# Supplementary Note: Side-Chain Chemistry at an Antibody Interface with an AsnC/Lrp Ligand-Binding Domain

## The chemical problem

The target is a bacterial transcription regulator AsnC/Lrp ligand binding domain-containing protein. The site addressed here mixes charge and grease at close quarters: arginines and glutamates sit beside leucines, an isoleucine, a valine and a proline, and two adjacent glycines expose backbone with no side chain to hold. A binder has to pair the charges, cover the hydrophobic residues and satisfy the bare backbone, all at once.

The binder is an antibody Fv, with its heavy chain marked H: and its light chain L:. Every structure and every binding outcome below is computed, and none has been measured. Residues are numbered sequentially along each chain as shown.

Target sequence: MKAYVLIHVRPGSVPEVVRNLRRVGGILEANMTFGPYDVVAVVETTDVNRLGPLVAGEIQPIPGVLDTLTCLVVDPI

Starting design: VH: DVQLVESGGGLVQPGGSLRLSCTVSGITVSRADITWVRQAPGKGLEYIGYILPLDDTDYADSVKGRFTISKDTSKNTVYLQMNSLRAEDTAVYYCARFDIDTRGLDLWGQGTLVTVSS VL: DIQMTQSPSTLSASVGDRVTITCQSSQNLKNSYRLSWYQQKPGKAPKLLIYWASLLQSGVPSRFSGSGSGTEFTLTISSLQPDDFATYYCAGRLSAPIFTFGQGTKLEIK

Here is the predicted structure of the unmutated complex.
């Protein structure tokens, strides 16, 4: 199961947040984005209930992260 | 079925070089967090380094500057290049996967022995 | 830069005994998600037993349990079986997947 973690970042902190995301185990992509969120991370999990340690324990504490929104990818079928 | 298989161990003289391989099956190496851990004979486990999907790498101080971790996605393989080998590098070398769900090393290879001796 | 200290280094026990192994980190791990326990038998690779300090990996018998937070963690085996005589390692990490192992606890048959 793939998930997108949409990340709001304090102005001026995007490069540091992206650098720190690249060191978090389990991050498949971490890109600066243009739009309502500043960074998007991509992760995979076997169980949505297992994302808590990653998001709350590893991503949200990164200096410069203001808040996050997690979007789970589901099959339309 | 996911498997990790180490290879490339052997006998090498001090100051020599050796490249270990960790061949991954059942998943693509481009999406895997691979960690190297070694164990000297009769001793405990020692973290060596990692390579992550975004190509970030890390090395323990004991090997920094001498060891390099890389990957070849076409062969689905992670490499540990060991240079300037010392007697203290004699160990069984394991590759292991960091799992996002358990956030632990949930899958290990069988290990490959490196002996550094005159 | 964390250090993990296990005690005891060697533990002799009989089948049926309750044993406890302790692990202390030099820094507060902040989250129990960062502490795991491994079992290793001679000539074999380590095997993940406990993750998130207290959750059992798939296939691990319920006689194993883990507890603790912050800097102090324990592994308990409630009733030893012959298959449990092995060396046990705790491992801690901070945010990156840099694992620091304790020195190991060898559990021997008395």
């Amino acid at each position: 199961m793939k998930a997108y973690v949409l990340i709001h970042v304090r102005p001026g902190s995007v490069p540091e947040v992206v650098r720190n995301l690249r060191r978090v185990g389990g991050i498949l992509e971490a890109n600066m984005t243009f739009g309502p969120y500043d960074v998007v991370a991509v992760v995979e999990t076997t169980d949505v209930n297992r994302l808590g340690p990653l998001v709350a324990g590893e991503i949200q504490p990164i200096p410069g992260v203001l808040d996050t929104l997690t979007c789970l990818v589901v099959d339309p079928i | 079925d996911v498997q990790l298989v180490e290879s490339g161990g052997g006998l090498v003289q001090p100051g020599g070089s050796l490249r270990l391989s960790c061949t991954v099956s059942g998943i693509t190496v481009s999406r895997a967090d691979i960690t190297w851990v070694r164990q000297a004979p009769g001793k405990g486990l020692e973290y060596i380094g990692y390579i992550l999907p975004l190509d970030d790498t890390d090395y323990a101080d004991s090997v920094k500057g001498r060891f390099t971790i890389s990957k070849d996605t076409s062969k689905n393989t992670v490499y540990l290049q060991m240079n300037s080998l010392r007697a203290e590098d004699t160990a069984v070398y394991y590759c292991a996967r960091f799992d996002i769900d358990t956030r632990g090393l949930d899958l290990w290879g069988q290990g490959t022995l490196v002996t550094v001796s005159s | 830069d964390i250090q993990m200290t296990q005690s005891p280094s060697t533990l002799s026990a009989s089948v049926g005994d309750r044993v406890t192994i302790t692990c202390q980190s030099s820094q507060n791990l902040k989250n129990s998600y960062r502490l795991s326990w491994y079992q290793q038998k001679p000539g074999k690779a380590p095997k993940l037993l406990i993750y998130w300090a207290s959750l059992l990996q798939s296939g691990v018998p319920s006689r194993f349990s883990g507890s603790g937070s912050g800097t102090e963690f324990t592994l308990t085996i409630s009733s030893l079986q012959p298959d449990d005589f092995a060396t046990y390692y705790c491992a801690g990490r901070l945010s990156a997947p840099i694992f620091t192992f304790g020195q190991g606890t060898k559990l021997e048959i008395k």

The starting design is the first reference. Each mutant is compared with the best design so far and replaces it only where the text says so.

## The acid of CDR-H3 and the base of CDR-L1

The first mutant combines H:Asp101Ser, in CDR-H3, with L:Arg34Lys, in CDR-L1. It is a much poorer predicted binder, and the starting design stays in place. In that design, H:Asp101 hydrogen-bonds to target Thr45 and Thr46 and packs on Arg50, while L:Arg34 forms a salt bridge with target Glu58 and a hydrogen bond to the backbone of Gly57. The mutant's model is too uncertain to show which contacts survive. Serine removes a negative charge near Arg50, which may contribute, but the two swaps cannot be separated.

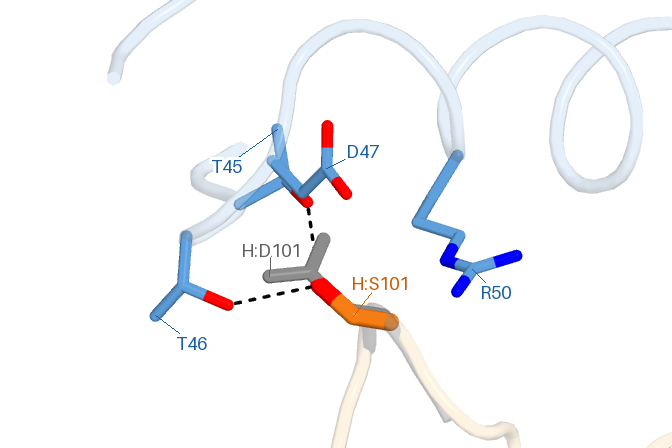
Close-up of H:Asp101Ser, with the old side chain in gray, the new one in orange and target residues Thr45, Thr46, Asp47 and Arg50 in blue. These views use one predicted model apiece and draw its polar contacts as dashes; the text counts only contacts that most of the models share.

## The glycine turn

Two swaps facing the glycines come together here: H:Asp33Asn, in CDR-H1, and H:Phe98Ile, in CDR-H3. Predicted affinity decreases greatly, so the starting design is kept. There, H:Asp33 packs on target Gly25 and hydrogen-bonds to the backbone of Gly26, and H:Phe98 also packs on Gly25. The new contacts cannot be placed with confidence. Isoleucine lacks the flat aromatic ring of phenylalanine, a possible reason for the loss, though this pair alone does not say which swap matters.

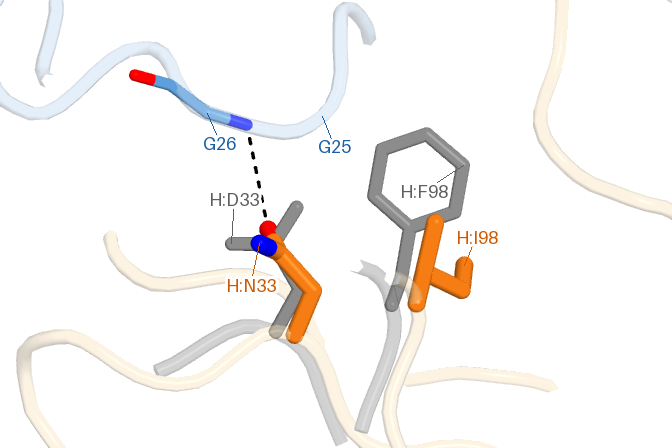
Close-up of H:Asp33Asn and H:Phe98Ile beside target residues Gly25 and Gly26.

The next mutant carries only H:Phe98Tyr, which keeps the ring and adds a hydroxyl. Computed binding goes down, and the starting design remains the reference. H:Tyr98 still packs on target Gly25, but nearby H:Arg103 loses its hydrogen bond to the backbone of that glycine while gaining packing on Leu54. The added polar group has no recorded partner on the target, which may be part of its cost.

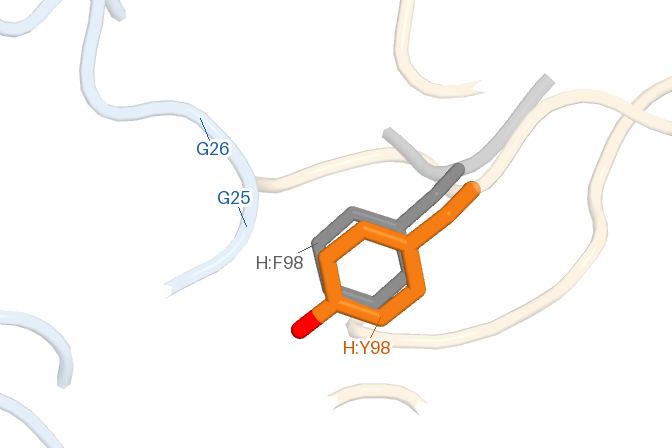
Close-up of H:Phe98Tyr beside target residues Gly25 and Gly26.

H:Asp33Asn is also tried alone. The swap is predicted to weaken binding, and it is not carried forward. H:Asn33 keeps the hydrogen bond to the backbone of target Gly26 but no longer packs on Gly25. Other heavy-chain residues make up some contact, with H:Leu52 reaching Gly25 and H:Leu54 reaching Ile27. Asparagine is close to aspartate in size but has no charge, so the charge itself may matter; the contacts do not settle it.

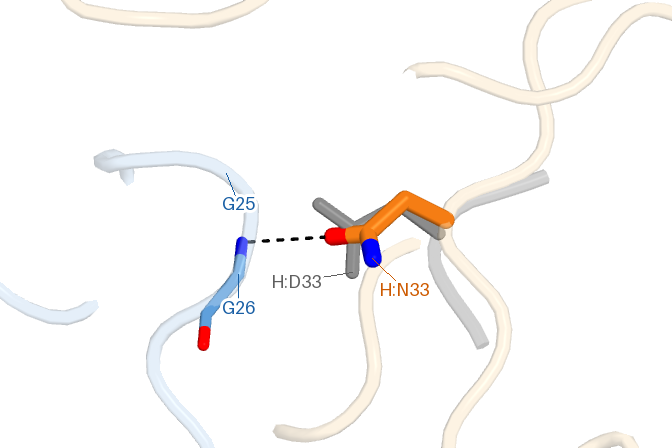
Close-up of H:Asp33Asn beside target residues Gly25 and Gly26.

## The hydrophobic center

This mutant joins H:Leu54Asn, in CDR-H2, with H:Ile100Leu, in CDR-H3. It is a far poorer predicted binder than the starting design, which stays. H:Leu54 originally packs on target Arg22, Leu28 and Glu29, and H:Ile100 on Gly26, Val43, Glu44 and Leu54. The mutant's contacts are not reliably modeled. Putting polar asparagine where leucine meets Leu28 is a plausible source of trouble, but the simultaneous change at H:100 prevents a firm assignment.

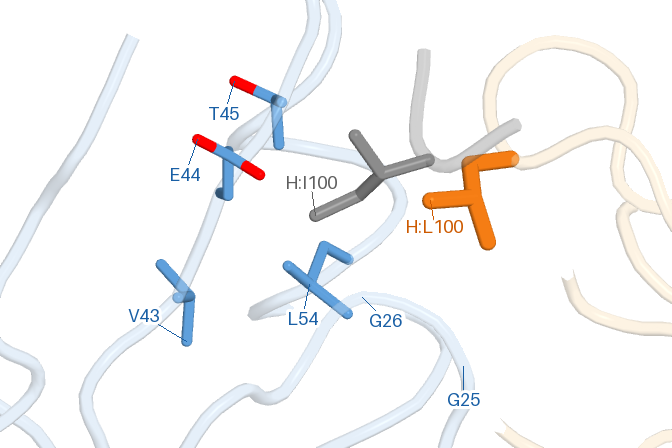
Close-up of H:Ile100Leu with target residues Gly26, Val43, Glu44, Thr45 and Leu54 among those drawn.

H:Pro53Phe, in CDR-H2, tests a larger hydrophobic group. Predicted binding is essentially unchanged, and the starting design is retained. H:Pro53 packs on target Leu28 alone, whereas H:Phe53 covers Gly26, Ile27 and Leu28. Against that gain, H:Asp101 loses its hydrogen bond to Thr45, H:Ile100 loses Val43, and L:Pro97 loses Gly25. The added aromatic bulk may be offset by these losses.

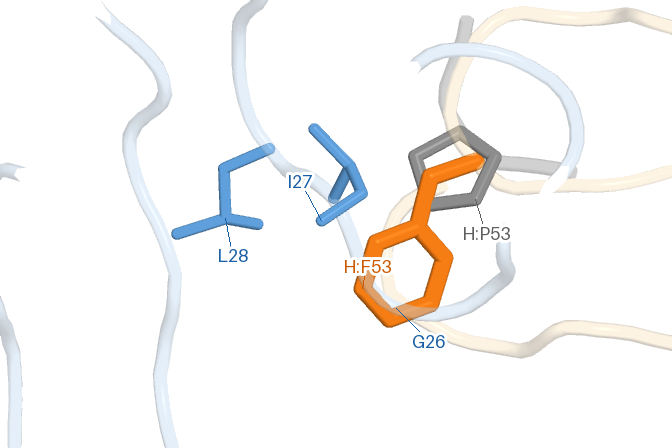
Close-up of H:Pro53Phe beside target residues Gly26, Ile27 and Leu28.

## The light-chain edge

L:Tyr33Leu, in CDR-L1, is paired with L:Ala96Gly, in CDR-L3. The pair is predicted to strengthen binding, and this mutant becomes the best design so far. L:Tyr33 packs on target Pro53; L:Leu33 does so too and adds Glu58. L:Gly96 makes only glancing contacts, as L:Ala96 did. Elsewhere, H:Arg103 gains a hydrogen bond to the backbone of Val24, and L:Asn31 gains one to the backbone of Gly57. A compact hydrophobic side chain appears to suit Pro53, but credit belongs to the pair.

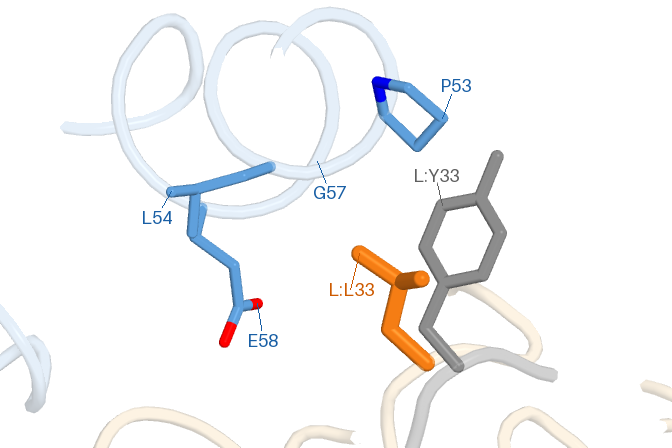
Close-up of L:Tyr33Leu beside target residues Pro53, Leu54, Gly57 and Glu58.

From that design, H:Thr102Asp, in CDR-H3, and L:Trp52Glu, in CDR-L2, are introduced together. Predicted binding is far weaker, so neither swap is kept. L:Trp52 packs on target Arg50 and Pro53; L:Glu52 gains a salt bridge with Arg50 but gives up Pro53. H:102 has no steady target contact before or after. The salt bridge evidently does not rescue this combination, and losing the large aromatic surface may be one reason. H:Pro53 and H:Ile100 also lose hydrophobic contacts.

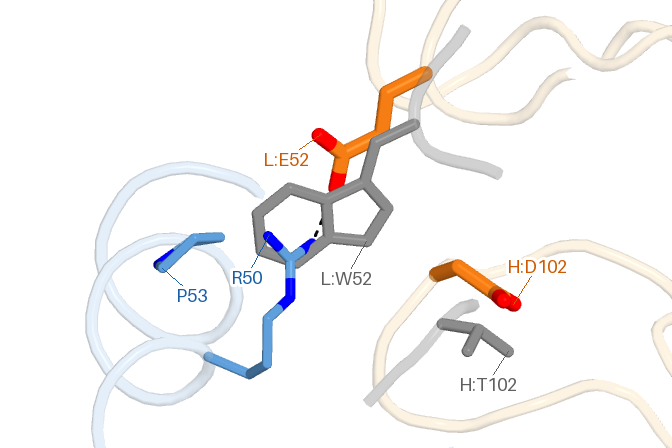
Close-up of L:Trp52Glu and H:Thr102Asp beside target residues Arg50 and Pro53.

## The arginine pair

H:Asp56Val, in CDR-H2, replaces an acid with a hydrophobic side chain. Computed binding stays about level, and the best design so far is unchanged. H:Asp56 packs on target Arg23 without a recorded salt bridge, while H:Val56 packs on both Arg22 and Arg23. The extra packing may compensate for the missing charge.

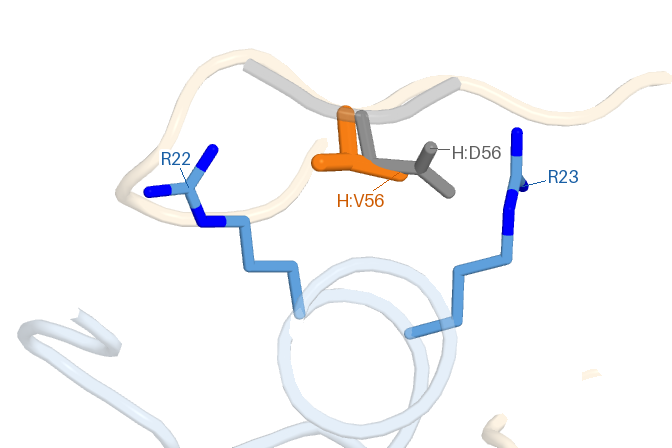
Close-up of H:Asp56Val beside target residues Arg22 and Arg23.

At the same position, H:Asp56Glu keeps the acid and lengthens it. Predicted affinity increases, and the mutant becomes the best design so far. H:Glu56 packs on target Arg22 and Arg23 and forms salt bridges with both. The longer side chain probably brings the negative charge within reach of the two arginines. As this is a single swap, the predicted gain can be assigned to it.

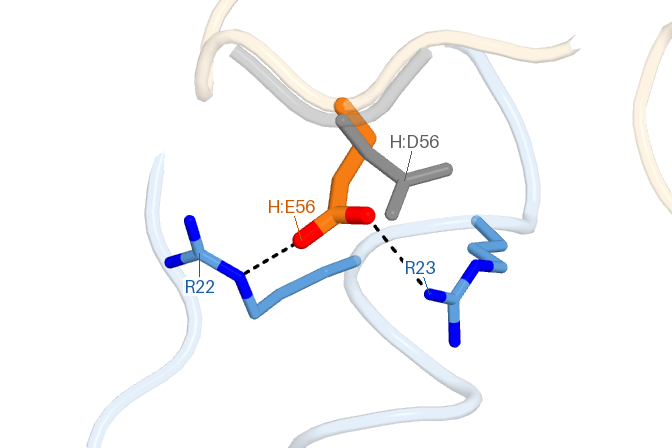
Close-up of H:Asp56Glu beside target residues Arg22 and Arg23.

## CDR-H2 and the light-chain framework

H:Pro53Ile now joins L:Tyr51Asp, a framework swap. The double mutant is a better predicted binder and becomes the best design so far. H:Ile53 packs on target Gly26 as well as Leu28. L:Tyr51 previously packs on and hydrogen-bonds to Arg50; L:Asp51 forms a salt bridge with it instead. Some light-chain contacts disappear, including L:Leu33 on Pro53. Opposite charges at Arg50 and a fuller hydrophobic contact at Leu28 both make chemical sense, but their shares are unknown.

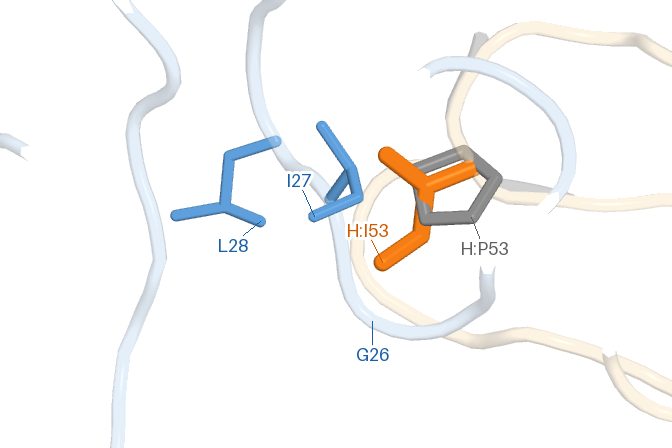
Close-up of H:Pro53Ile beside target residues Gly26, Ile27 and Leu28.

L:Asn31His, in CDR-L1, has little predicted effect, and the best design so far stands. L:Asn31 only grazes target Gly57, and L:His31 only grazes Gly57 and Pro53. With such slight contact on either side of the swap, a small response is unsurprising.

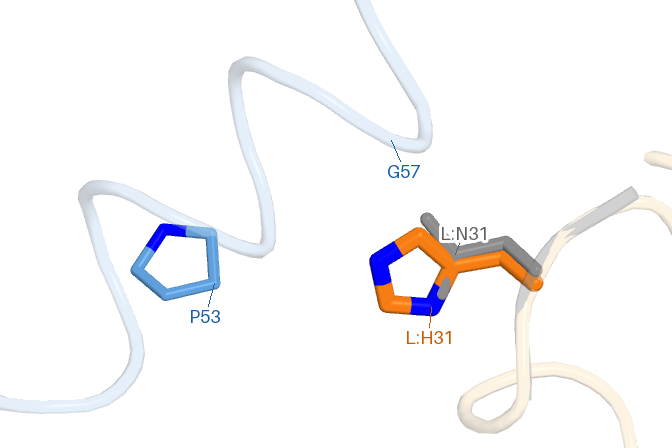
Close-up of L:Asn31His beside target residues Pro53 and Gly57.

## CDR-H3 revisited

H:Asp101Glu and H:Thr102Gln are made together. Predicted binding is weaker, and both are set aside. H:Glu101 keeps the hydrogen bonds to target Thr45 and Thr46 and even adds packing on Arg50, while H:102 stays peripheral. Around them, H:Ile100 loses Val43, L:Leu33 loses Glu58 and L:Pro97 loses Gly25. The larger side chains may disturb these neighbors, though the contacts do not prove it.

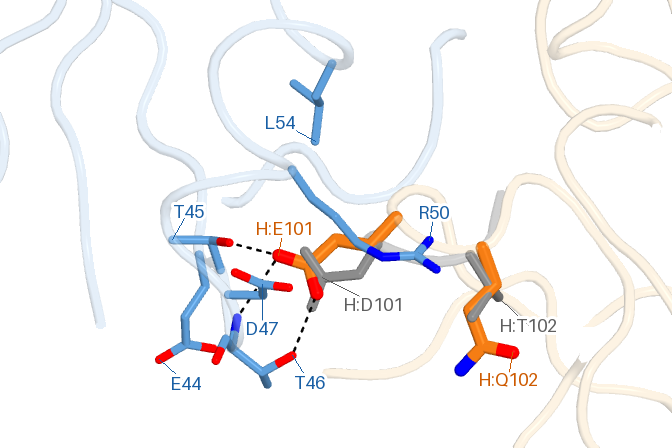
Close-up of H:Asp101Glu and H:Thr102Gln, with target residues Thr45, Thr46 and Arg50 among those drawn.

## The leucine of CDR-H2

H:Tyr50Asp and H:Leu54Phe, both in CDR-H2, form the next mutant. It is a poorer predicted binder, and the reference does not change. H:Tyr50 hydrogen-bonds to target Arg23, whereas H:Asp50 has no steady contact. H:Phe54 keeps the packing of H:Leu54 and adds Ala30, but the backbone hydrogen bond from H:54 to Arg22 is gone. H:Glu56 also loses its salt bridge with Arg22. Weaker engagement of the arginines may outweigh the added aromatic packing; the swaps remain unseparated.

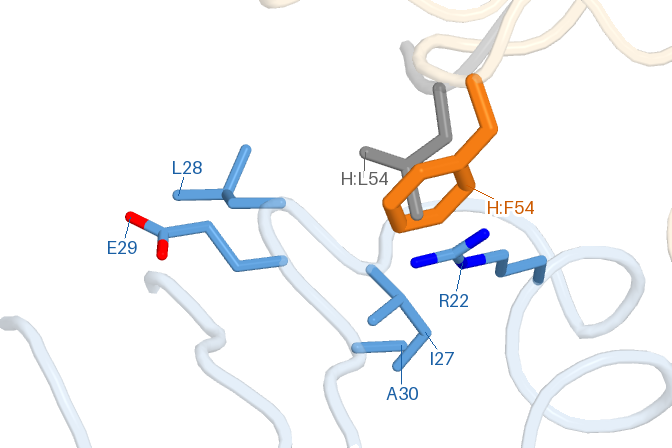
Close-up of H:Leu54Phe with target residues Arg22, Ile27, Leu28, Glu29 and Ala30.

H:Leu54Phe appears again, now with H:Arg103Tyr, in CDR-H3. Predicted affinity drops sharply, and the best design so far is kept. H:Arg103 holds target Glu58 by a salt bridge and hydrogen-bonds to the backbone of Val24 and Gly25. H:Tyr103 retains packing on Leu54 and Glu58 but none of those polar contacts. Losing a positive charge opposite Glu58 is a likely contributor, though H:Phe54 again lacks the backbone bond to Arg22.

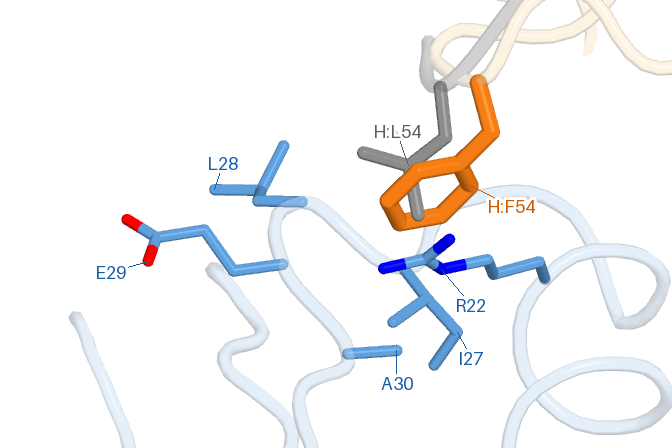
Close-up of H:Leu54Phe, from the mutant that also carries H:Arg103Tyr, with target residues Arg22, Ile27, Leu28, Glu29 and Ala30.

## The complete interface

The overall best is the mutant that added H:Pro53Ile and L:Tyr51Asp. It also carries H:Asp56Glu, L:Tyr33Leu and L:Ala96Gly, and is predicted to bind far more strongly than the starting design.

Final design: VH: DVQLVESGGGLVQPGGSLRLSCTVSGITVSRADITWVRQAPGKGLEYIGYILILDETDYADSVKGRFTISKDTSKNTVYLQMNSLRAEDTAVYYCARFDIDTRGLDLWGQGTLVTVSS VL: DIQMTQSPSTLSASVGDRVTITCQSSQNLKNSLRLSWYQQKPGKAPKLLIDWASLLQSGVPSRFSGSGSGTEFTLTISSLQPDDFATYYCAGRLSGPIFTFGQGTKLEIK

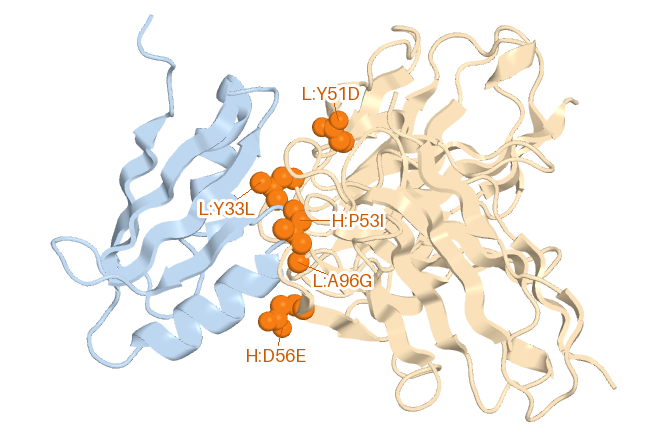
The whole complex, with the target in pale blue, the binder in pale orange and side chains that differ from the start as orange spheres.

## What this target wants from a binder

The predictions favor matched charge at the edges. Glutamate at H:56 suits target Arg22 and Arg23, the clearest lesson because it is isolated: valine there is merely neutral. Aspartate at L:51 pairs with Arg50, although its benefit was seen only alongside H:Ile53. Arginines at H:103, L:34 and L:93 face Glu58; changes at the first two accompany large predicted losses, always with a second swap present.

In the center, the predictions favor hydrophobic side chains of moderate size. Isoleucine at H:53 covers Leu28 and Gly26, while phenylalanine there brings no predicted gain over proline. Leucine at H:54 is best left alone, since asparagine and phenylalanine both appear only in weaker combinations. Tryptophan at L:52 covers Arg50 and Pro53, and exchanging it for an acid is a risk.

Around Gly25 and Gly26, aspartate at H:33 and phenylalanine at H:98 are each favored over the single swaps tried, asparagine and tyrosine. At H:101, aspartate bonds to Thr45 and Thr46, and neither serine nor glutamate improves on it in combination. The general caution is to avoid trading an established contact for a new one without checking its neighbors: a salt bridge or wider packing gained at one position does not guarantee stronger predicted binding overall.